# Editing a minibinder against a Kentron UPF0102 protein

The target is UPF0102 protein BECKTC1821D_GA0114238_101334, from unclassified Candidatus Kentron.

Target sequence: MPPGERGARAERAAEDYLRGKGMKTLARNHRCKFGEIDLILGENASDGSITIIFVEVRFRGNPRFGTGAESVDYRKRQRIIMAARHYLQQNPTLRDKPCRFDIVSISPRRKNGNDDICWIPAAFEA

Starting binder: MSRVSVEDVDRLADRALELIDERGEEALSAEQVLRIFDYLMAARAGDEEAFRAAEAMLDEAEQ

Co-folded model of the target and the binder:
Amino acid sequence: MPPGERGARAERAAEDYLRGKGMKTLARNHRCKFGEIDLILGENASDGSITIIFVEVRFRGNPRFGTGAESVDYRKRQRIIMAARHYLQQNPTLRDKPCRFDIVSISPRRKNGNDDICWIPAAFEA
Amino acid sequence: MSRVSVEDVDRLADRALELIDERGEEALSAEQVLRIFDYLMAARAGDEEAFRAAEAMLDEAEQ
């Protein structure tokens, strides 16, 4: 499978997973010169407020590095944060809403063929 | 009348991105990165003072 198709499948799996948690997709693959966001979702609280959730989707094919904490290095974090700020500037009604950054890690399961999904809410802060 | 082109802003943005990639938090704190980003966006919209502010921050960080 071409690498771009693997990434797209991982993003769809992550999106489906998070929608199953009650979130609604706001955007996919938001890009600017400074970086990109794989998924942007909204989560409504019972009081009608919305939290904006910026999601980095990771495909973990190498178990050698799968035992440590899920992290995004400083360089990648800054690019994600800048892309998120770009999104909010283009969507001013969302600019003052609370937001957070989540990671969804997709790992293939060796025996069953179904992917393993690890959701890390609030994985890093702006 | 603007003296700063979009190409000028893109070159300054490339400087910022290279500095972040090469030296990371030692050159620019997370707060400084966001401030530079805001200045670059304003500069792209024609704000020459914002361009100069971003330029000055990068000049200082590169020292």
């Amino acid at each position: 499978m071409p690498p771009g198709e693997r990434g797209a499948r991982a993003e769809r799996a992550a999106e489906d997973y998070l929608r199953g948690k009650g979130m609604k997709t706001l955007a996919r693959n938001h890009r600017c010169k400074f970086g990109e966001i794989d998924l942007i979702l909204g989560e409504n609280a019972s009081d009608g407020s919305i939290t904006i959730i910026f999601v980095e989707v990771r495909f973990r094919g190498n178990p050698r590095f799968g035992t440590g904490a899920e992290s995004v290095d400083y360089r990648k974090r800054q690019r994600i944060i800048m892309a998120a700020r770009h999104y909010l500037q283009q969507n001013p009604t969302l600019r003052d809403k609370p937001c957070r950054f989540d990671i969804v890690s997709i790992s293939p399961r060796r025996k069953n063929g179904n992917d393993d999904i690890c959701w890390i809410p609030a994985a890093f802060e702006a | 009348m603007s003296r700063v082109s979009v190409e000028d802003v893109d070159r300054l943005a490339d400087r910022a991105l290279e500095l972040i990639d090469e030296r990371g938090e030692e050159a620019l704190s997370a707060e400084q990165v966001l401030r530079i980003f805001d200045y670059l966006m304003a500069a792209r919209a024609g704000d020459e003072e914002a361009f100069r502010a971003a330029e000055a921050m990068l000049d200082e960080a590169e020292q």

Every structure and effect described here comes from computational prediction rather than measurement.

## 1. Ile20 and Phe37

Problem: How does predicted binding shift with the binder edits isoleucine 20 to valine and phenylalanine 37 to tyrosine?

Solution: It shifts sharply downward. In the starting binder, Ile20 rests on target Gln78, and Phe37 nestles among target Phe34, Met82, Arg85 and His86. The variant has no reliable placement, perhaps because valine shortens one contact or tyrosine buries a polar hydroxyl. The start remains the working design.

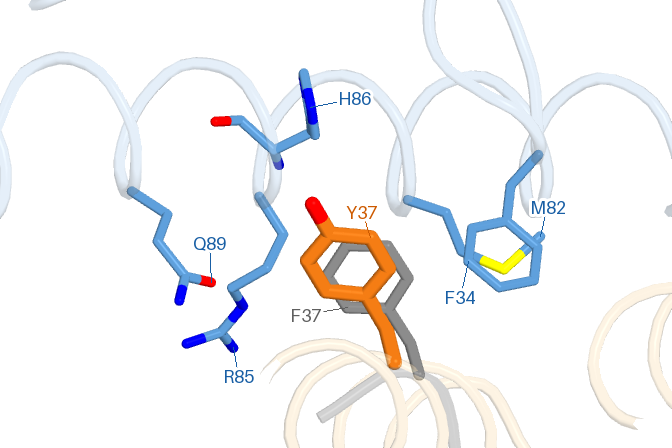
Phenylalanine 37 (gray) to tyrosine (orange), with target Phe34, Met82, Arg85 and His86 in blue. Here and below, any dashes link polar atoms that lie close in one sampled model; some don't hold up in repeat predictions, and the text doesn't count them.

## 2. Asp10 and Glu25

Problem: Are aspartate 10 to glutamate and glutamate 25 to tyrosine expected to increase affinity?

Solution: No; a large decrease is expected. The original side chains lie against target Lys33 and Tyr74, respectively. Tyrosine could in principle stack with the target's ring, but no convincing complex emerges.

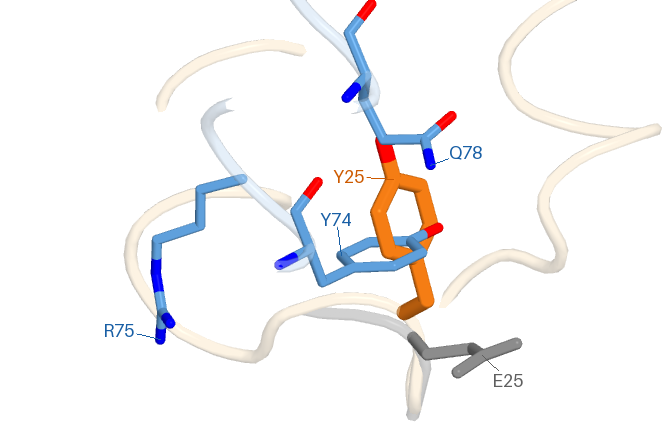
Glutamate 25 to tyrosine, with target Tyr74, Arg75 and Gln78.

## 3. Val33 and Leu34

Problem: How do valine 33 to leucine and leucine 34 to isoleucine alter the interaction?

Solution: The modelled interaction is diminished. On the binder's second helix, Val33 meets target Gln78 and Met82, while Leu34 meets target Ile81. Both replacements are hydrophobic, yet docking becomes uncertain, suggesting that shape matters too.

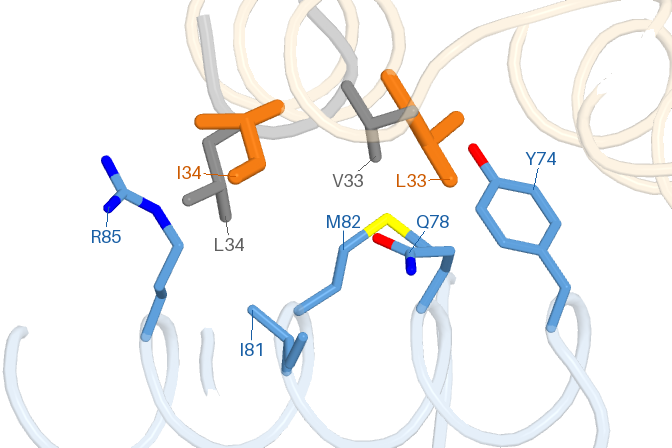
Valine 33 to leucine and leucine 34 to isoleucine, with target Gln78, Ile81 and Met82.

## 4. Ala13 and Leu34

Problem: What impact do alanine 13 to glutamine and leucine 34 to valine have?

Solution: Predicted binding strength decreases greatly. Ala13, on the binder's first helix, tucks against target Lys33 and Phe34. Glutamine may crowd that spot, or valine may fall short of target Ile81; the new contacts are unresolved.

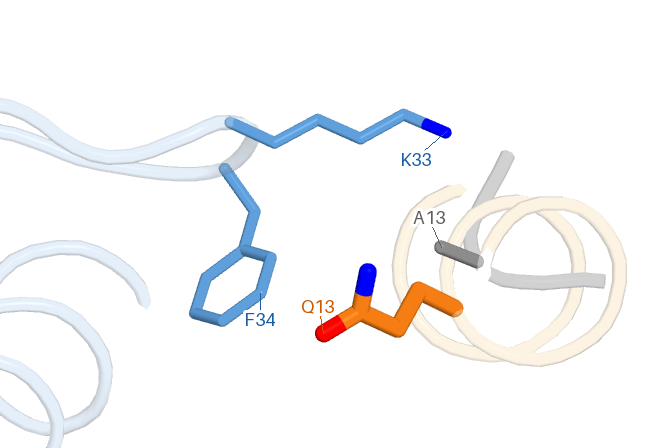
Alanine 13 to glutamine, with target Lys33 and Phe34.

## 5. Glu31 and Asp59

Problem: How does predicted binding shift, if at all, with glutamate 31 to proline and aspartate 59 to glutamate?

Solution: It shifts upward. Neither position touches the target consistently, before or after, so contacts don't explain the gain. Proline might steady the start of the binder's second helix. Both edits join the working design.

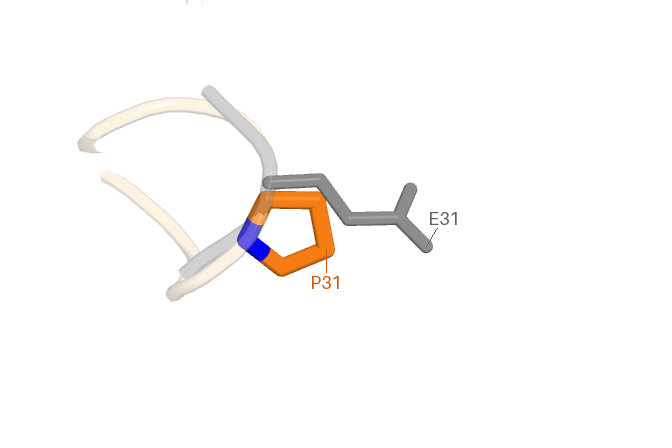
Glutamate 31 to proline, with no target residue close enough to draw.

## 6. Asp10 and Glu25

Problem: Are aspartate 10 to asparagine and glutamate 25 to glutamine expected to increase affinity?

Solution: No; a steep decrease is expected. The acids contact target Lys33 and Tyr74, while their amide counterparts yield no dependable arrangement. Size hardly changes, so losing negative charge near this basic site may be responsible.

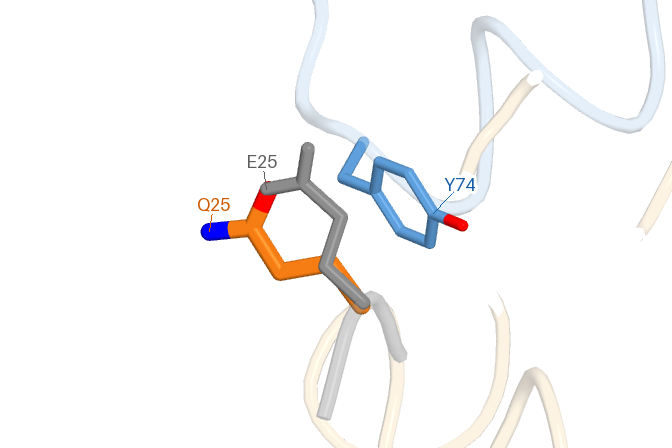
Glutamate 25 to glutamine, with target Tyr74.

## 7. Asp14 and Gly24

Problem: How do aspartate 14 to histidine and glycine 24 to methionine alter the interaction?

Solution: The modelled interaction is greatly diminished. Binder Asp14 forms a salt bridge with target Lys33, which histidine cannot reproduce. Gly24, in a binder loop, only grazes target Tyr74, though methionine could restrict the turn. Where the variant sits is unclear.

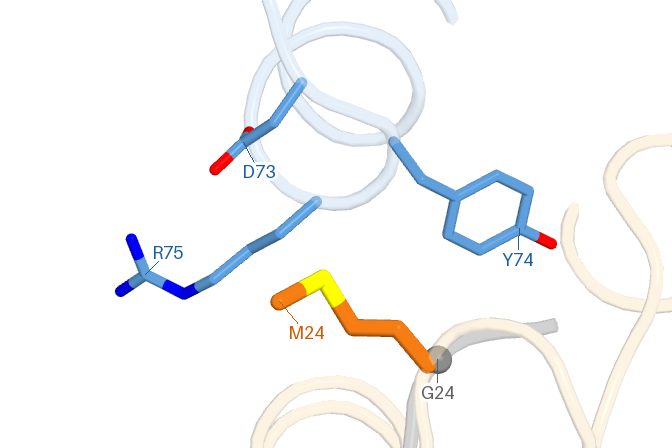
Glycine 24 to methionine, with target Asp73, Tyr74 and Arg75.

## 8. Leu28 and Leu34

Problem: What impact do leucine 28 to lysine and leucine 34 to glutamine have?

Solution: Predicted binding strength falls sharply. Binder Leu28 shares a backbone hydrogen bond with target Tyr74, and Leu34 leans on target Ile81 and Arg85. The variant docks unreliably, possibly from losing hydrophobic packing or adding positive charge near a basic surface.

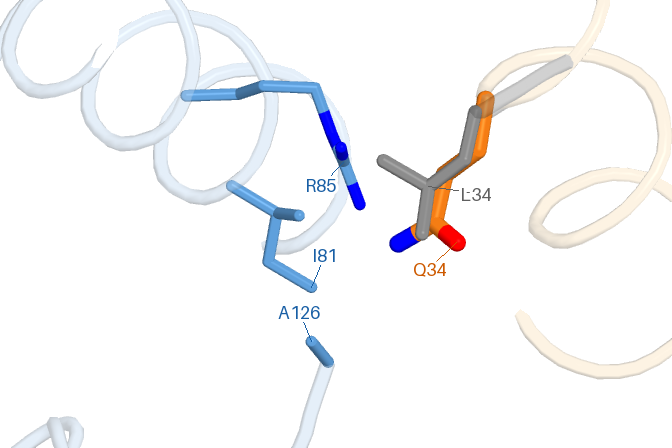
Leucine 34 to glutamine, with target Ile81 and Arg85.

## 9. Asp10 and Leu17

Problem: How does predicted binding shift with aspartate 10 to alanine and leucine 17 to glutamate?

Solution: It shifts far downward. Both original residues touch target Lys33, and the leucine also covers target Phe34. No clear binding mode remains; a carboxylate is probably a poor partner for that ring's face.

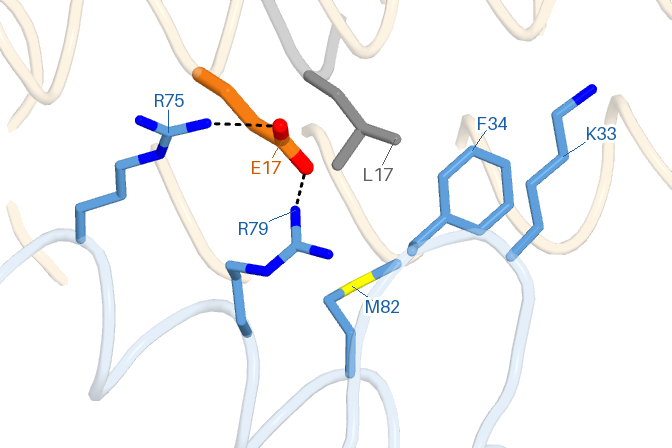
Leucine 17 to glutamate, with target Lys33, Phe34 and Arg79.

## 10. Ser29 and Ala30

Problem: Are serine 29 to valine and alanine 30 to asparagine expected to increase affinity?

Solution: No; a large drop is expected. Binder Ser29 brushes target Tyr74, with which binder Ala30 makes a backbone hydrogen bond. Serine often caps helices, so valine might unsettle this junction, though the new geometry is uncertain.

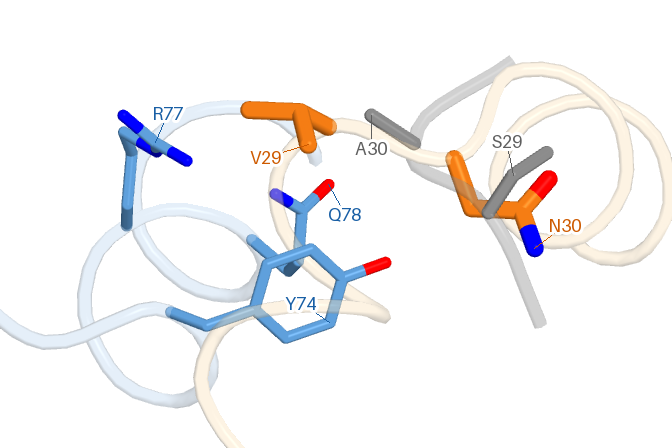
Serine 29 to valine and alanine 30 to asparagine, with target Tyr74, Arg77 and Gln78.

## 11. Gly24 and Val33

Problem: How do glycine 24 to phenylalanine and valine 33 to isoleucine alter the interaction?

Solution: The modelled interaction is much weaker. The glycine skims target Tyr74, and the valine fits against target Gln78 and Met82. Both edits add bulk, so crowding could explain why no credible fit appears.

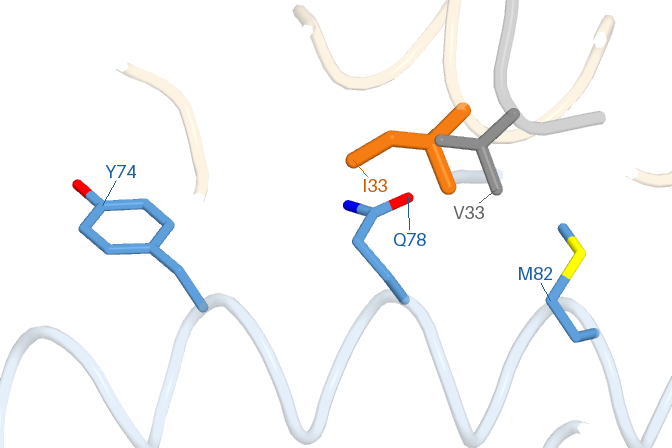
Valine 33 to isoleucine, with target Tyr74, Gln78 and Met82.

## 12. Asp10 and Phe37

Problem: What impact do aspartate 10 to glutamate and phenylalanine 37 to glutamate have?

Solution: Predicted binding strength decreases steeply, and the binder's position becomes doubtful. The first edit lengthens the acid beside target Lys33. The second puts a charge where a ring met target Phe34 and Met82, plausibly a costly place to shed water.

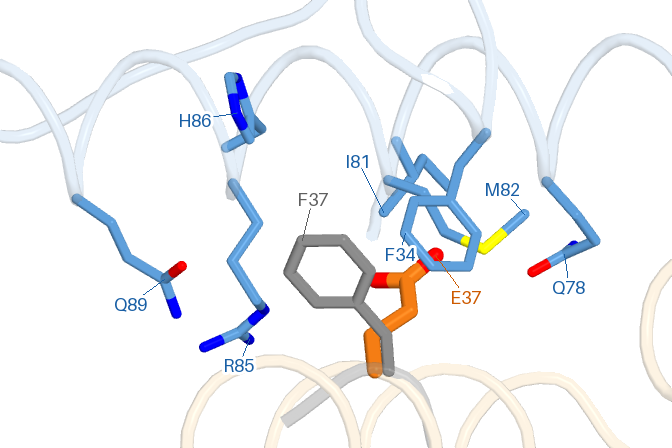
Phenylalanine 37 to glutamate, with target Phe34, Met82, Arg85 and His86.

## 13. Leu17 and Glu25

Problem: How does predicted binding shift with leucine 17 to tyrosine and glutamate 25 to phenylalanine?

Solution: It drops sharply. The leucine sits against target Lys33 and Phe34, and the glutamate against target Tyr74. Rigid rings may fit these spots poorly, but there is no trustworthy complex to inspect.

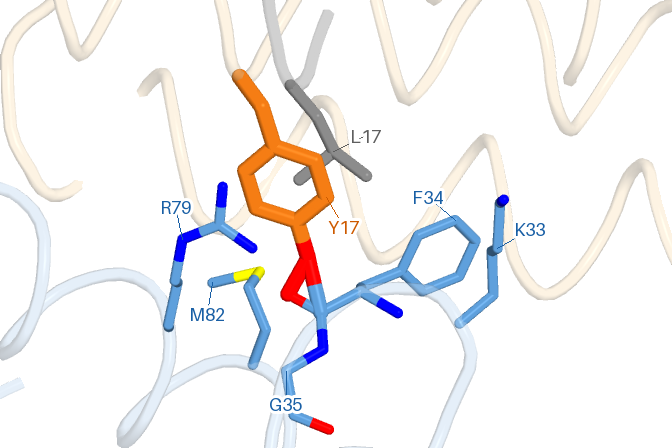
Leucine 17 to tyrosine, with target Lys33, Phe34 and Arg79.

## 14. Ala13 and Ser29

Problem: Are alanine 13 to tyrosine and serine 29 to asparagine expected to increase affinity?

Solution: No; a major decrease is expected, with the interface left undefined. The serine only lightly touches target Tyr74, whereas the alanine sits snugly against target Lys33 and Phe34. Like glutamine earlier, tyrosine may be too large there.

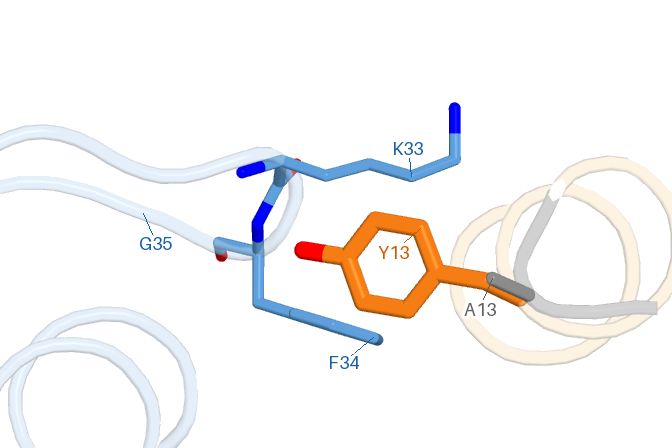
Alanine 13 to tyrosine, with target Lys33, Phe34 and Gly35.

## 15. Gly24 and Glu25

Problem: How do glycine 24 to valine and glutamate 25 to tyrosine alter the interaction?

Solution: The modelled interaction is severely diminished. The binder loop beside target Tyr74 loses both a flexible residue and a negative charge. Either loss might account for the variant's unsettled placement.

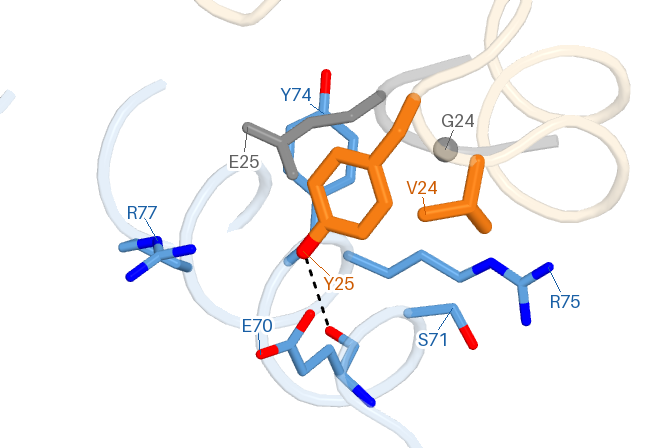
Glycine 24 to valine and glutamate 25 to tyrosine, with target Tyr74, Arg75 and Arg77.

## 16. Met1 and Ala27

Problem: What impact do methionine 1 to proline and alanine 27 to glycine have?

Solution: Predicted binding strength increases. Neither loop position has a lasting target contact in either design. Elsewhere, binder Leu34 and Asp38 stop packing against target Ile81 and Arg85, respectively, so contacts leave the gain unexplained. Both edits enter the working design.

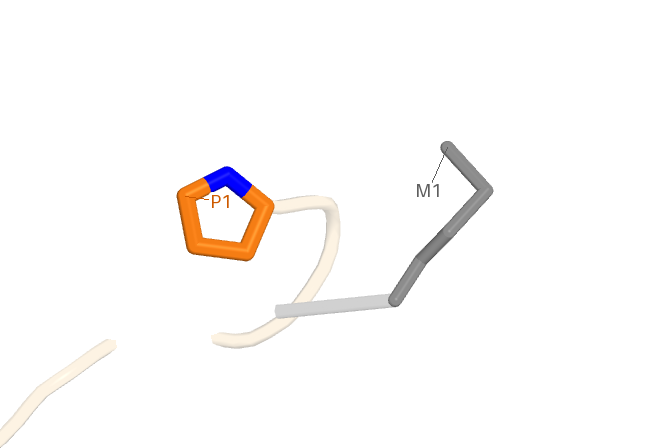
Methionine 1 to proline, with no target residue near enough to show.

## 17. Glu22 and Phe37

Problem: How does predicted binding shift with glutamate 22 to glutamine and phenylalanine 37 to leucine?

Solution: It shifts downward. Binder position 22 grazes target Arg75 either way. Leucine keeps contact with target Phe34, Met82 and Arg85 but misses His86, and binder Met41 loses its packing against target Phe34. The smaller side chain probably underfills this patch.

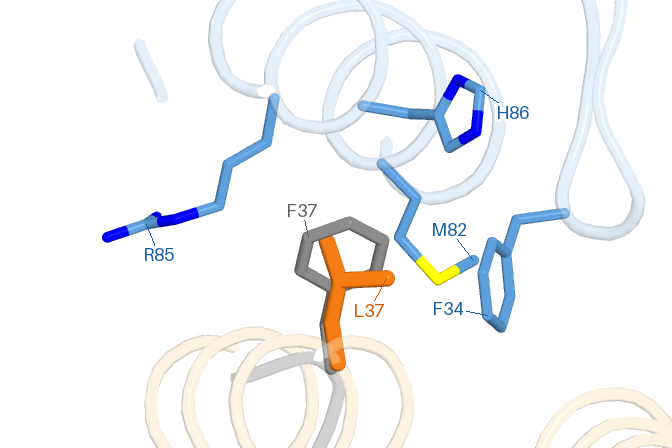
Phenylalanine 37 to leucine, with target Phe34, Met82, Arg85 and His86.

## 18. Ala16 and Ile20

Problem: Are alanine 16 to leucine and isoleucine 20 to leucine expected to increase affinity?

Solution: Yes, an increase is expected. Binder Ala16 has no consistent contact, but Leu16 reaches target Phe34. Binder Ile20 by now rests on target Arg75; Leu20 spans target Tyr74, Arg75 and Gln78, adding a backbone hydrogen bond to that arginine.

Meanwhile, binder Leu34 trades target Arg85 for Ile81, and binder Asp10 stops packing against target Lys33. Broader nonpolar coverage likely helps, though neither edit can be credited alone. The working design takes both.

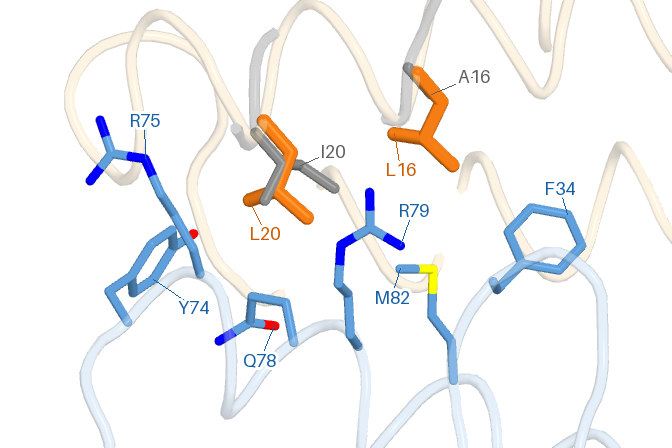
Alanine 16 and isoleucine 20 to leucine, with target Phe34, Tyr74, Arg75 and Gln78.

## 19. Val33 and Asp38

Problem: How do valine 33 to glycine and aspartate 38 to asparagine alter the interaction?

Solution: The modelled interaction is greatly diminished. Glycine scarcely reaches target Gln78 and Met82, and the salt bridge to target Arg85 becomes a hydrogen bond. Binder Leu16 and Leu20 pick up target Met82, perhaps filling the vacated space, while losing their respective holds on target Phe34 and Arg75.

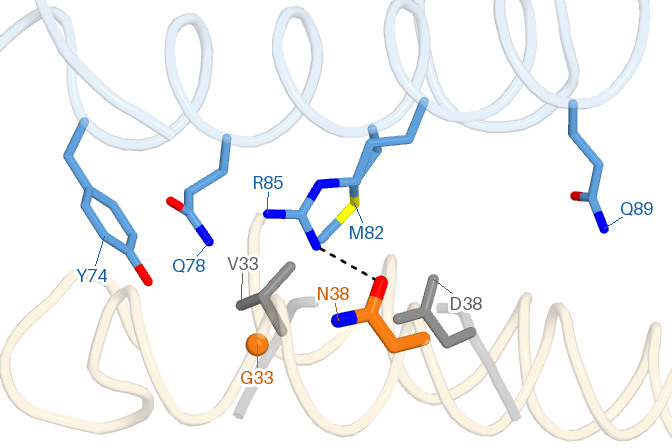
Valine 33 to glycine and aspartate 38 to asparagine, with target Gln78, Met82 and Arg85.

## What this target wants

The best design is variant 18, which also carries the edits from variants 5 and 16. Its interface is confidently modelled, and its predicted binding is far better than the start's.

Final binder: PSRVSVEDVDRLADRLLELLDERGEEGLSAPQVLRIFDYLMAARAGDEEAFRAAEAMLEEAEQ

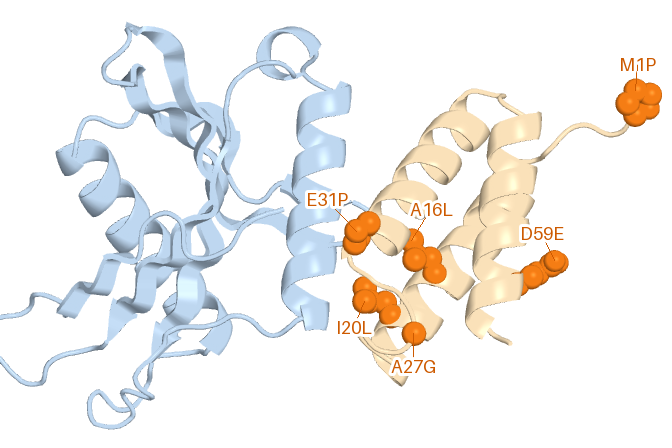
The final complex, with the target pale blue, the binder pale orange and changed side chains as orange spheres.

Because the edits come in pairs, preferences at single positions are inferences. The predictions favor hydrophobic cover for target Phe34, supplied by binder Leu16, Leu17, Leu40, Met41 and a small Ala13. Along the target's helix, they favor binder leucines at 20 and 34, a compact valine at 33, and phenylalanine at 37, which spans target Phe34, Met82, Arg85 and His86.

Around that core, they favor acids: binder Asp14, Asp21 and Asp38 pair with target Lys33, Arg79 and Arg85, respectively. Target Tyr74 is held by binder Glu25 and by backbone hydrogen bonds with binder Leu28 and Ala30.

In the binder, the predictions argue against enlarging Ala13 or Gly24, resizing Val33, replacing Asp10 or Glu25, and putting polar groups into the hydrophobic patch.